# Minibinder variants against bacterial 3-hydroxyanthranilate 3,4-dioxygenase

The starting design was a 69-residue minibinder that could not be placed reliably on its target, bacterial 3-hydroxyanthranilate 3,4-dioxygenase. Every verdict on binding came from a prediction of the interface, and the structures too were computed rather than measured.

Target sequence: MAIQRPFNLNNWIEENRHLLKPPVGNQCVYKEAGDFIVMIVGGPNSRKDFHYNESEELFYQLQGDIVVRIVEDGKIVDIPIKEGDMFLLPARVPHSPQRTEGSVGLVVEKVREAKEDDGFMWFCEECNAKLYDEYFKLTDIVQQLPPIMDRFYSDEKKRTCASCGHVMEPPAAKK

Starting binder sequence: GKSPNLLALYEYYASGNPDFEPEVLNDDEDDPDSIRLLVRYTDDDGKKQEVILDKEEIDDFIMFFRGYL

The predicted pose of the binder on its target:
């Protein structure tokens, strides 16, 4: 296998902008890598779910600003990541990126080990009480992710906050 | 990335329809690149649709979902 030669990332971004917006919002730039997952991620993409994984994630904003919502000490905290900023998200910190139109970020993750879990969770938009969580071993994202989202969004009881009664609406279908 | 099959699936999912029915087709166990994925879904008109993805298309489809992690 020949060693892949360097490429200019800024040129790649300009050539691939159509892949950095809906419906395709991200690209892996090293599909053959064994240890790292290196993604270039566009927007807009605002999410209500929080994601949990058992390794670190590195964020670097190449163009435009985003906000990553995290759970820190039991509280939801907004972390602005401005163009040119780097942010290292520790393992097992639930996070929810809010990506703006035209933004381009670099995200580096570690390839998962078989024992590691991924998770999704949702918090009440009014009082921040946890609504639902689900953990799984990520082996087949195509088969695993859509049912997880459907189990939560299709169930009004799960979307209804037991503490304050607020009902979370499913995300708009159009992005 | 100009697969018509992928674009149809992306549009279906992006419109809020999460009910894909993927099925791994029988593969040469000695050649992981021979894998195919049969994806069934019912479109907005109620018609049953099937698409078959090759290895490259499967990899792209996986990456699409990673944007939601």
């Amino acid at each position: 296998m020949a060693i892949q030669r360097p490429f200019n990332l800024n040129n790649w971004i300009e050539e691939n902008r159509h892949l950095l917006k809906p419906p395709v919002g991200n690209q892996c730039v090293y599909k053959e890598a064994g240890d790292f997952i290196v993604m270039i991620v566009g927007g807009p993409n605002s999410r209500k779910d929080f994601h949990y994984n058992e390794s670190e994630e590195l964020f670097y904003q190449l163009q435009g600003d985003i906000v990553v919502r995290i759970v820190e000490d039991g509280k939801i905290v907004d972390i602005p990541i401005k163009e040119g900023d780097m942010f290292l998200l520790p393992a097992r910190v639930p996070h929810s990126p809010q990506r703006t139109e035209g933004s381009v970020g670099l995200v580096v993750e570690k390839v998962r080990e078989a024992k590691e879990d991924d998770g999704f969770m949702w918090f009440c938009e009014e009082c921040n009480a946890k609504l639902y969580d689900e953990y799984f071993k990520l082996t087949d994202i195509v088969q695993q992710l859509p049912p997880i989202m459907d189990r939560f969004y299709s169930d009004e009881k799960k979307r209804t906050c037991a503490s304050c009664g607020h009902v979370m609406e499913p995300p708009a279908a159009k992005k | 990335g100009k697969s018509p099959n992928l674009l149809a699936l992306y549009e279906y999912y992006a419109s809020g329809n999460p009910d894909f029915e993927p099925e791994v087709l029988n593969d040469d166990e000695d050649d992981p690149d021979s894998i195919r994925l049969l994806v069934r879904y019912t479109d907005d008109d109620g018609k049953k649709q099937e698409v078959i993805l090759d290895k490259e298309e499967i990899d792209d489809f996986i990456m699409f979902f990673r944007g939601y992690l």

Each candidate was made from the current lead, initially the starting design, and compared with it. All substitutions were in the binder.

## 1. S15->F and L69->Y

S15 lay in the binder's first helix and L69 at its C-terminus, neither with assignable contacts. The pair was predicted to be harmful. The binder's placement remained uncertain, leaving no structural explanation.

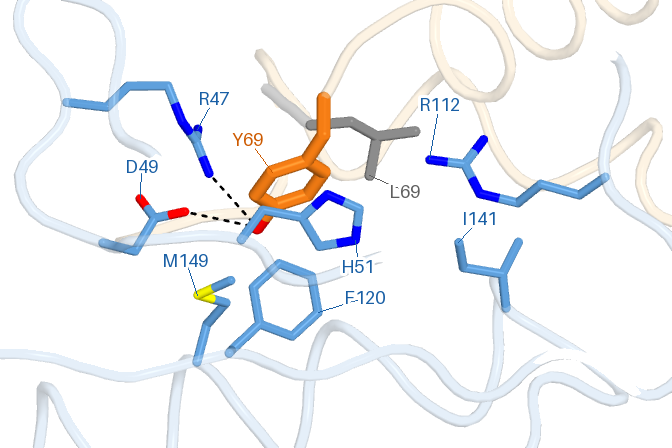
L69->Y near target R47, H51, F120 and I141, with the old side chain gray, the new one orange and target residues blue. Each close-up shows one of several predicted models, with close polar atoms joined by dashes; the text counts only contacts that most of the models share.

## 2. P22->Y and F65->Q

P22 belonged to the binder's first strand and F65 to its second helix, with their partners still unknown. This candidate also came out as harmful in the prediction. Again there was no trustworthy arrangement to interpret.

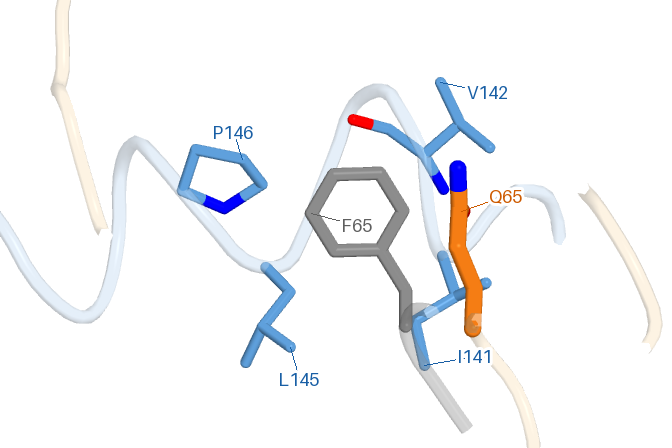
F65->Q beside target I141, V142, L145 and P146.

## 3. P18->Y

P18 sat in a binder loop, without defined contacts. Tyrosine was predicted to be very helpful, and the candidate became the current lead. The binder now had a credible placement, with Y18 against P146, M149, D150 and Y153 on a target helix. The broad aromatic ring probably supplied an anchor that proline could not.

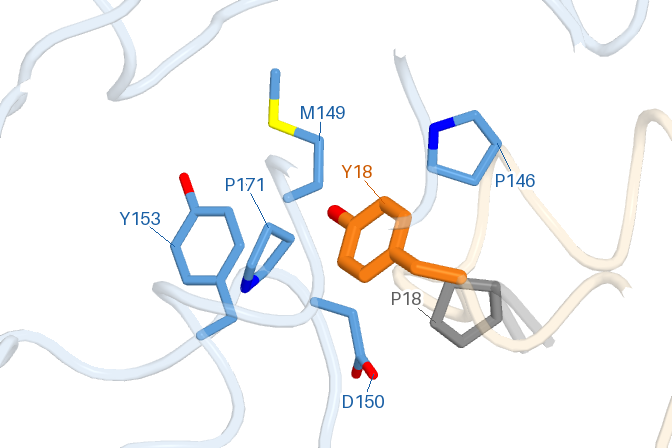
P18->Y with target P146, M149, D150, Y153 and P171.

## 4. R66->W

In the binder's second helix, R66 touched target I37 and M39 and formed a salt bridge with E109, close to the like-charged R112. Tryptophan was predicted to be harmless but no improvement, and was not kept. It lay against target I37, E109, R112, L138 and I141. Added packing and relief from repulsion may have offset the lost salt bridge.

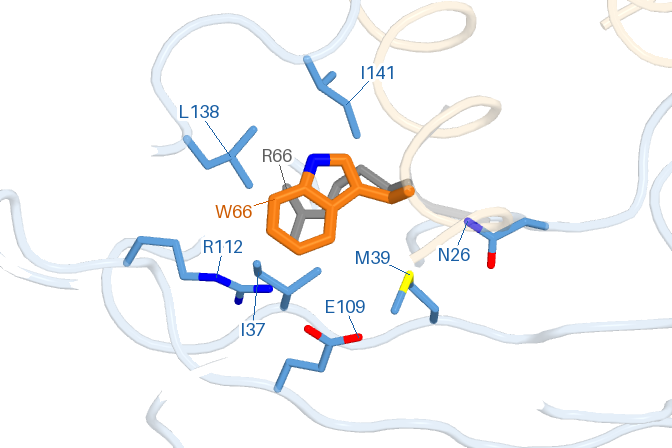
R66->W among target I37, E109, R112, L138 and I141.

## 5. Y10->M and V24->Y

Y10, in the binder's first helix, rested on target P23 and V24, while the binder's own V24, in the first strand, had no consistent partner. Together the substitutions were predicted to be helpful, and both were carried forward. M10 kept the same partners, while Y24 reached target D140 and Q143 and hydrogen-bonded to D140. Binder M63 also gained a backbone hydrogen bond to target N26. The tyrosine's reach offered a plausible reason, but neither substitution was tested alone.

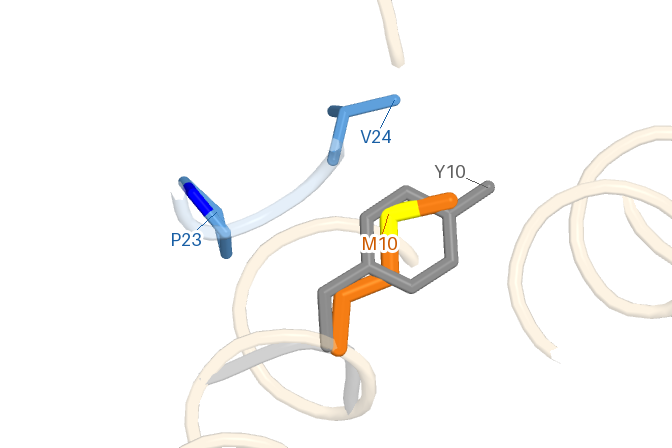
Y10->M next to target P23 and V24.

## 6. F65->L

Binder F65 covered a hydrophobic patch of target I141, V142, L145 and P146. The prediction rated leucine helpful, making this the current lead. L65 retained all but P146, and binder Y13, L37 and D44 gained contacts with target L145, V142 and K174, respectively. A smaller hydrophobic side chain may have let its neighbours settle closer.

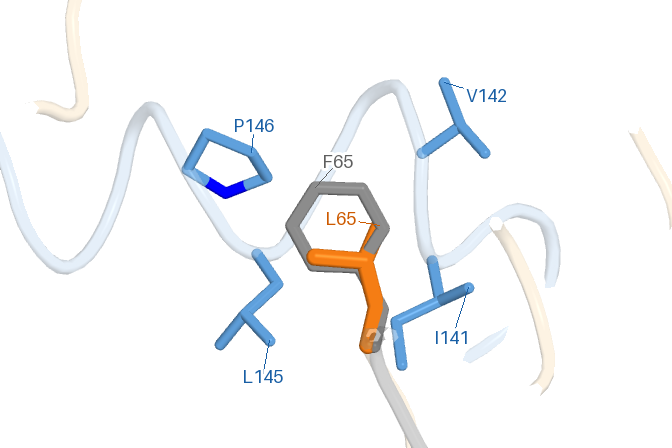
F65->L with target I141, V142, L145 and P146.

## 7. Y13->F and D44->E

Y13, in the binder's first helix, leaned on target L145 and P146, and loop residue D44 met target K174. The pair was predicted to be harmless, leaving the current lead in place. F13 preserved both contacts, suggesting that the hydroxyl was dispensable, while E44 only grazed target K175.

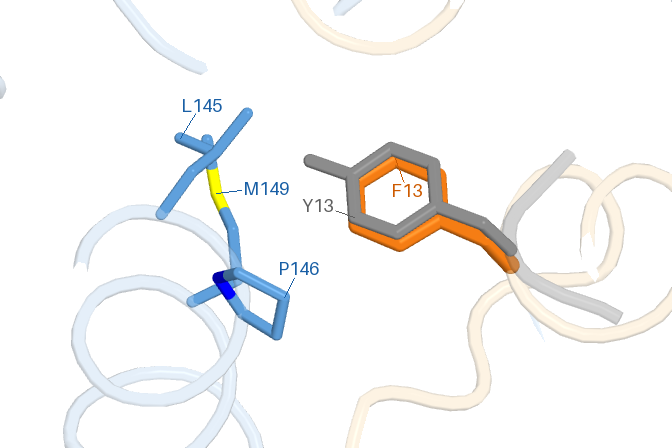
Y13->F near target L145, P146 and M149.

## 8. D19->E

Binder loop residue D19 made marginal contact with target D150. Lengthening it was neutral in the prediction, and the substitution was dropped. E19 put its negative charge near that same aspartate, while binder F64 gained a backbone hydrogen bond to target N26. Any repulsion was apparently small or compensated.

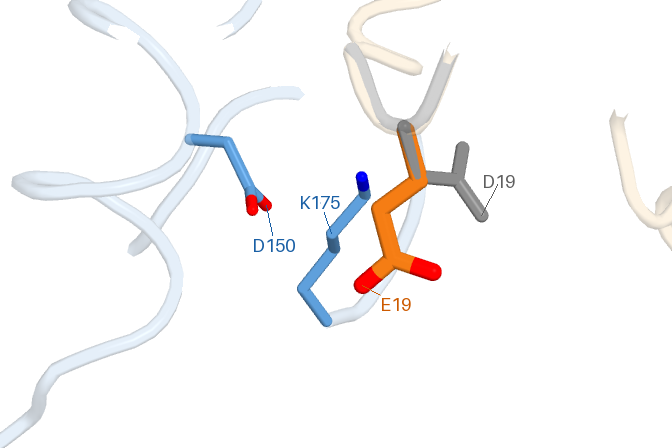
D19->E beside target D150 and K175.

## 9. L65->Y and Y68->E

In the binder's second helix, L65 touched target I141, V142 and L145, and Y68 made a backbone hydrogen bond to target R47. This combination was predicted to be harmful. E68 kept that bond and added a salt bridge to R47 and a hydrogen bond to target N45. Y65 extended to target P146, but binder Y13 lost target L145, and binder P22 and L37 lost target V142. Renewed bulk at position 65 may have disturbed the packing, although removing Y68 could also have been responsible.

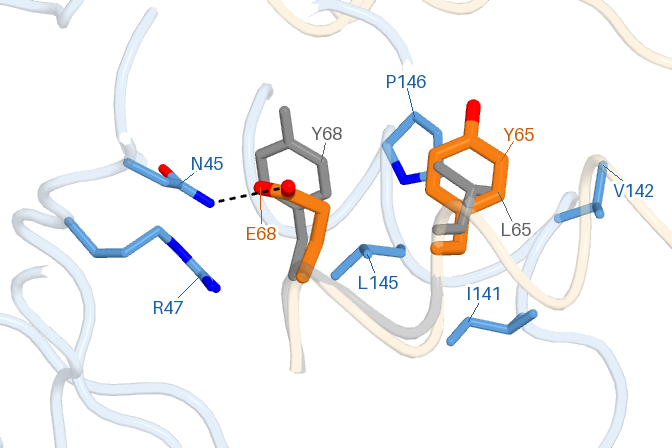
Y68->E and L65->Y with target N45, R47, I141, V142, L145 and P146.

## 10. P22->V

Binder P22 lay against target V142 and Q143. Valine was predicted to be harmless, though it was not adopted. It met the same residues, so either compact nonpolar side chain seemed adequate, despite some contacts lost elsewhere.

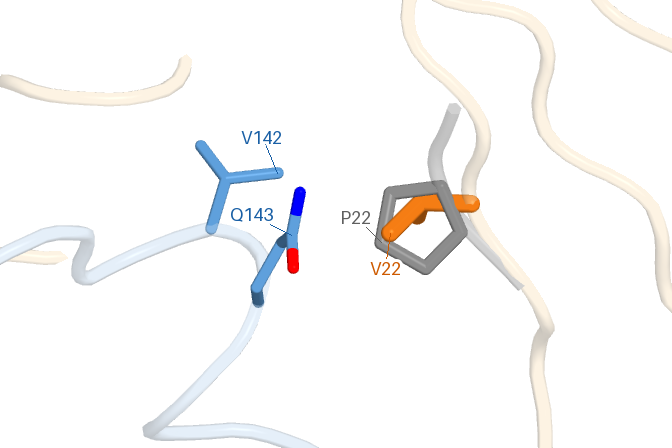
P22->V next to target V142 and Q143.

## 11. Y24->P and Y68->L

Binder Y24 engaged target D140 and Q143, while Y68 had its backbone bond to target R47. Replacing both tyrosines was predicted to be harmful. L68 preserved the backbone bond, but P24 lost target D140 and only brushed Q143. Proline lacks tyrosine's reach and generally suits strands poorly, although its effect could not be separated from that of L68.

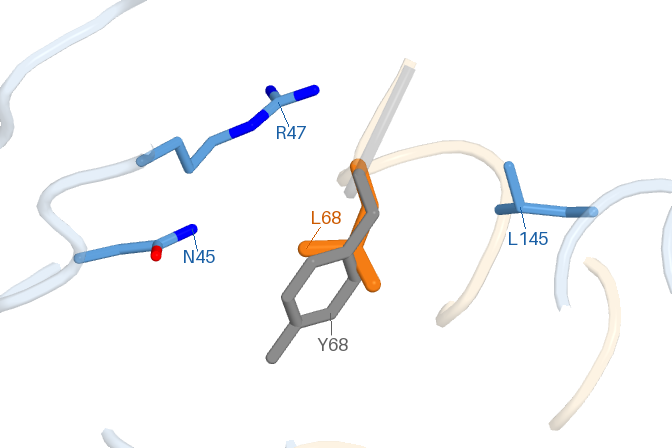
Y68->L near target N45, R47 and L145.

## 12. Y68->S

Here binder Y68, with its backbone bond to target R47, was changed alone. The prediction marked serine as harmful. The bond survived, but binder Y13 lost target L145 and P146, and binder F64 lost target P23. The tyrosine ring may therefore have supported the interface indirectly.

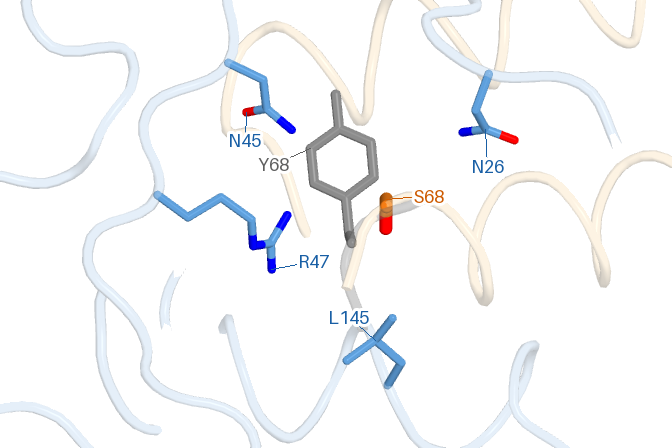
Y68->S with target N26, N45, R47 and L145.

## 13. L65->I

Binder L65 nestled against target I141, V142 and L145. Its isomer was predicted to be very harmful. I65 no longer reached L145, while binder L37 and F64 lost target V142 and P23, respectively. Isoleucine branches nearer the backbone, which probably fitted both the helix and this patch less well.

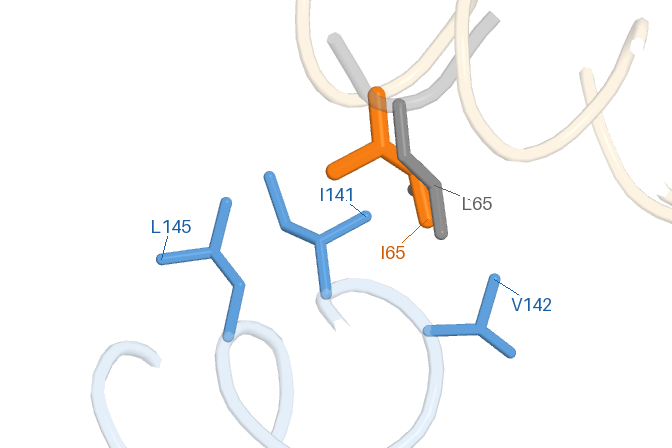
L65->I beside target I141, V142 and L145.

## 14. F64->R

F64, in the binder's second helix, rested on target loop residues P23 and V24. Arginine was strongly harmful in the prediction. The binder sat differently, with R64 against target N26, Q27 and M39 and hydrogen-bonded to the N26 backbone. A charged group was likely a poor replacement for a ring on that nonpolar surface.

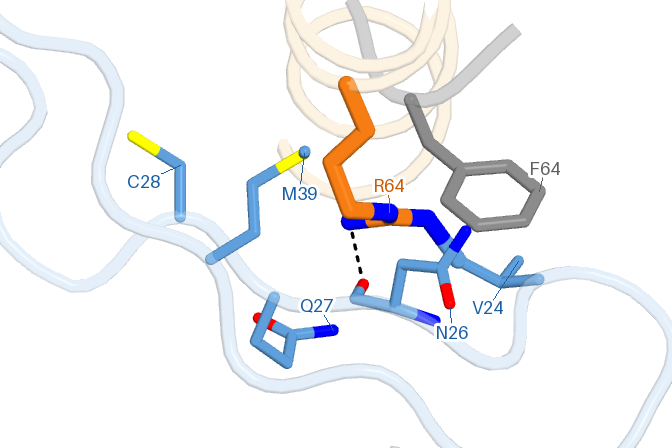
F64->R near target V24, N26, Q27 and M39, with the old binder superimposed on the new pose.

## 15. R66->G

Binder R66 touched target I37 and paired with E109, near R112. Removing the side chain was predicted to be harmless, and the current lead kept arginine. G66 made only glancing contact with target I141. Since tryptophan was also tolerated, this position seemed to contribute little overall.

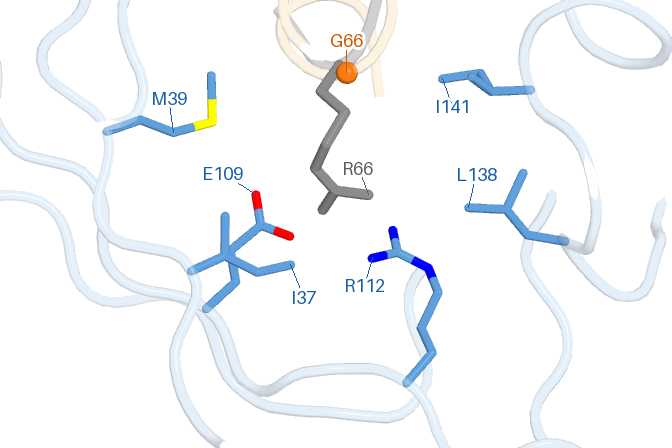
R66->G among target I37, E109, R112 and I141.

## 16. Y18->R and Y68->V

Binder Y18 spanned target P146, M149, D150, Y153 and P171, and Y68 had its backbone bond to target R47. The pair was predicted to be very harmful. R18 lost target Y153 and P171. V68 kept its bond and touched target L145, but binder L69 lost its own backbone bond to R47. Losing either ring could have contributed.

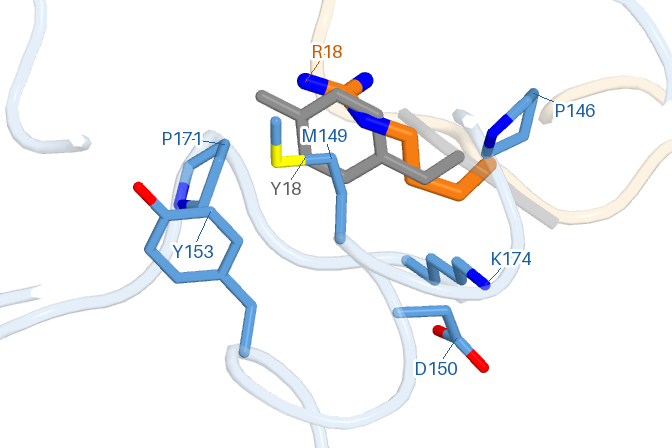
Y18->R with target P146, M149, D150, Y153 and P171.

## 17. Y18->L

This candidate changed only binder Y18, which lay across the target helix and P171. Leucine had a harmful predicted effect. It held target M149, D150 and Y153 but missed P146 and P171, suggesting that hydrophobicity alone could not replace the ring's breadth.

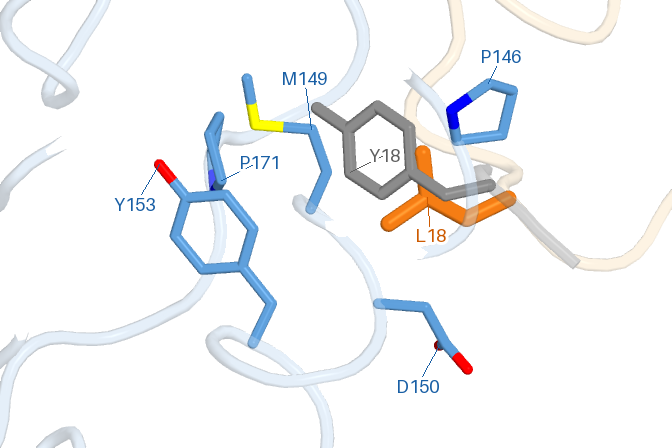
Y18->L beside target P146, M149, D150, Y153 and P171.

## 18. N17->R and I62->V

Binder loop residue N17 skimmed target K174, and I62, in the second helix, touched target I141. Predicted to be harmless but no better, the pair was not retained. R17 found no lasting partner, while V62 still met I141, so little appeared to change at the interface.

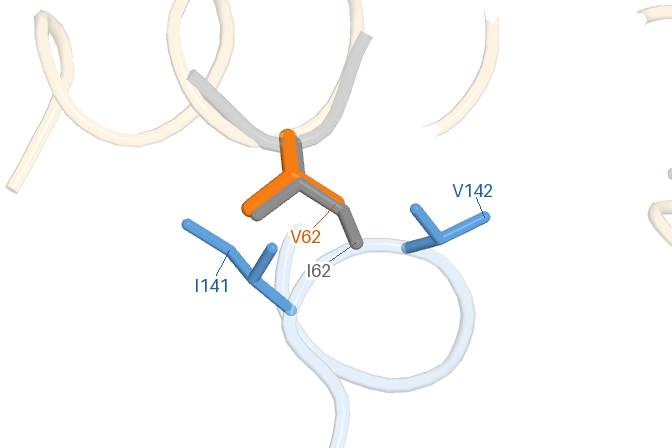
I62->V next to target I141 and V142.

## The best design

Candidate 6 was the best overall, carrying Y10->M, P18->Y, V24->Y and F65->L. It was predicted to be far better than the start and had a confidently modelled interface.

Final binder sequence: GKSPNLLALMEYYASGNYDFEPEYLNDDEDDPDSIRLLVRYTDDDGKKQEVILDKEEIDDFIMFLRGYL

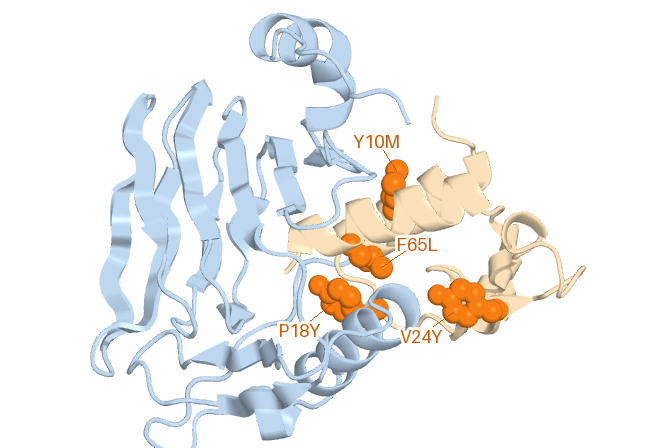
The final complex, with the target pale blue, the binder pale orange and side chains that differ from the start as orange spheres.

## What this target wants from a binder

The predictions favored well-fitted, largely nonpolar packing along the target's helical surface from I141 to Y153. The clearest preferences were for a broad aromatic tyrosine at binder position 18 and leucine at 65. They also favored phenylalanine at 64, against target P23 and V24, and tyrosine at 68, near target R47. Binder M10 and Y24 were favored as a pair.

Binder position 66 accepted very different side chains, and the substitutions tried at 13, 17, 19, 22, 44 and 62 were tolerated. The predictions argued most strongly against proline at 18, arginine at 64 and isoleucine at 65, and more generally against giving up the rings at 18 and 68. Preserving these shapes appeared to matter more than adding or keeping a salt bridge.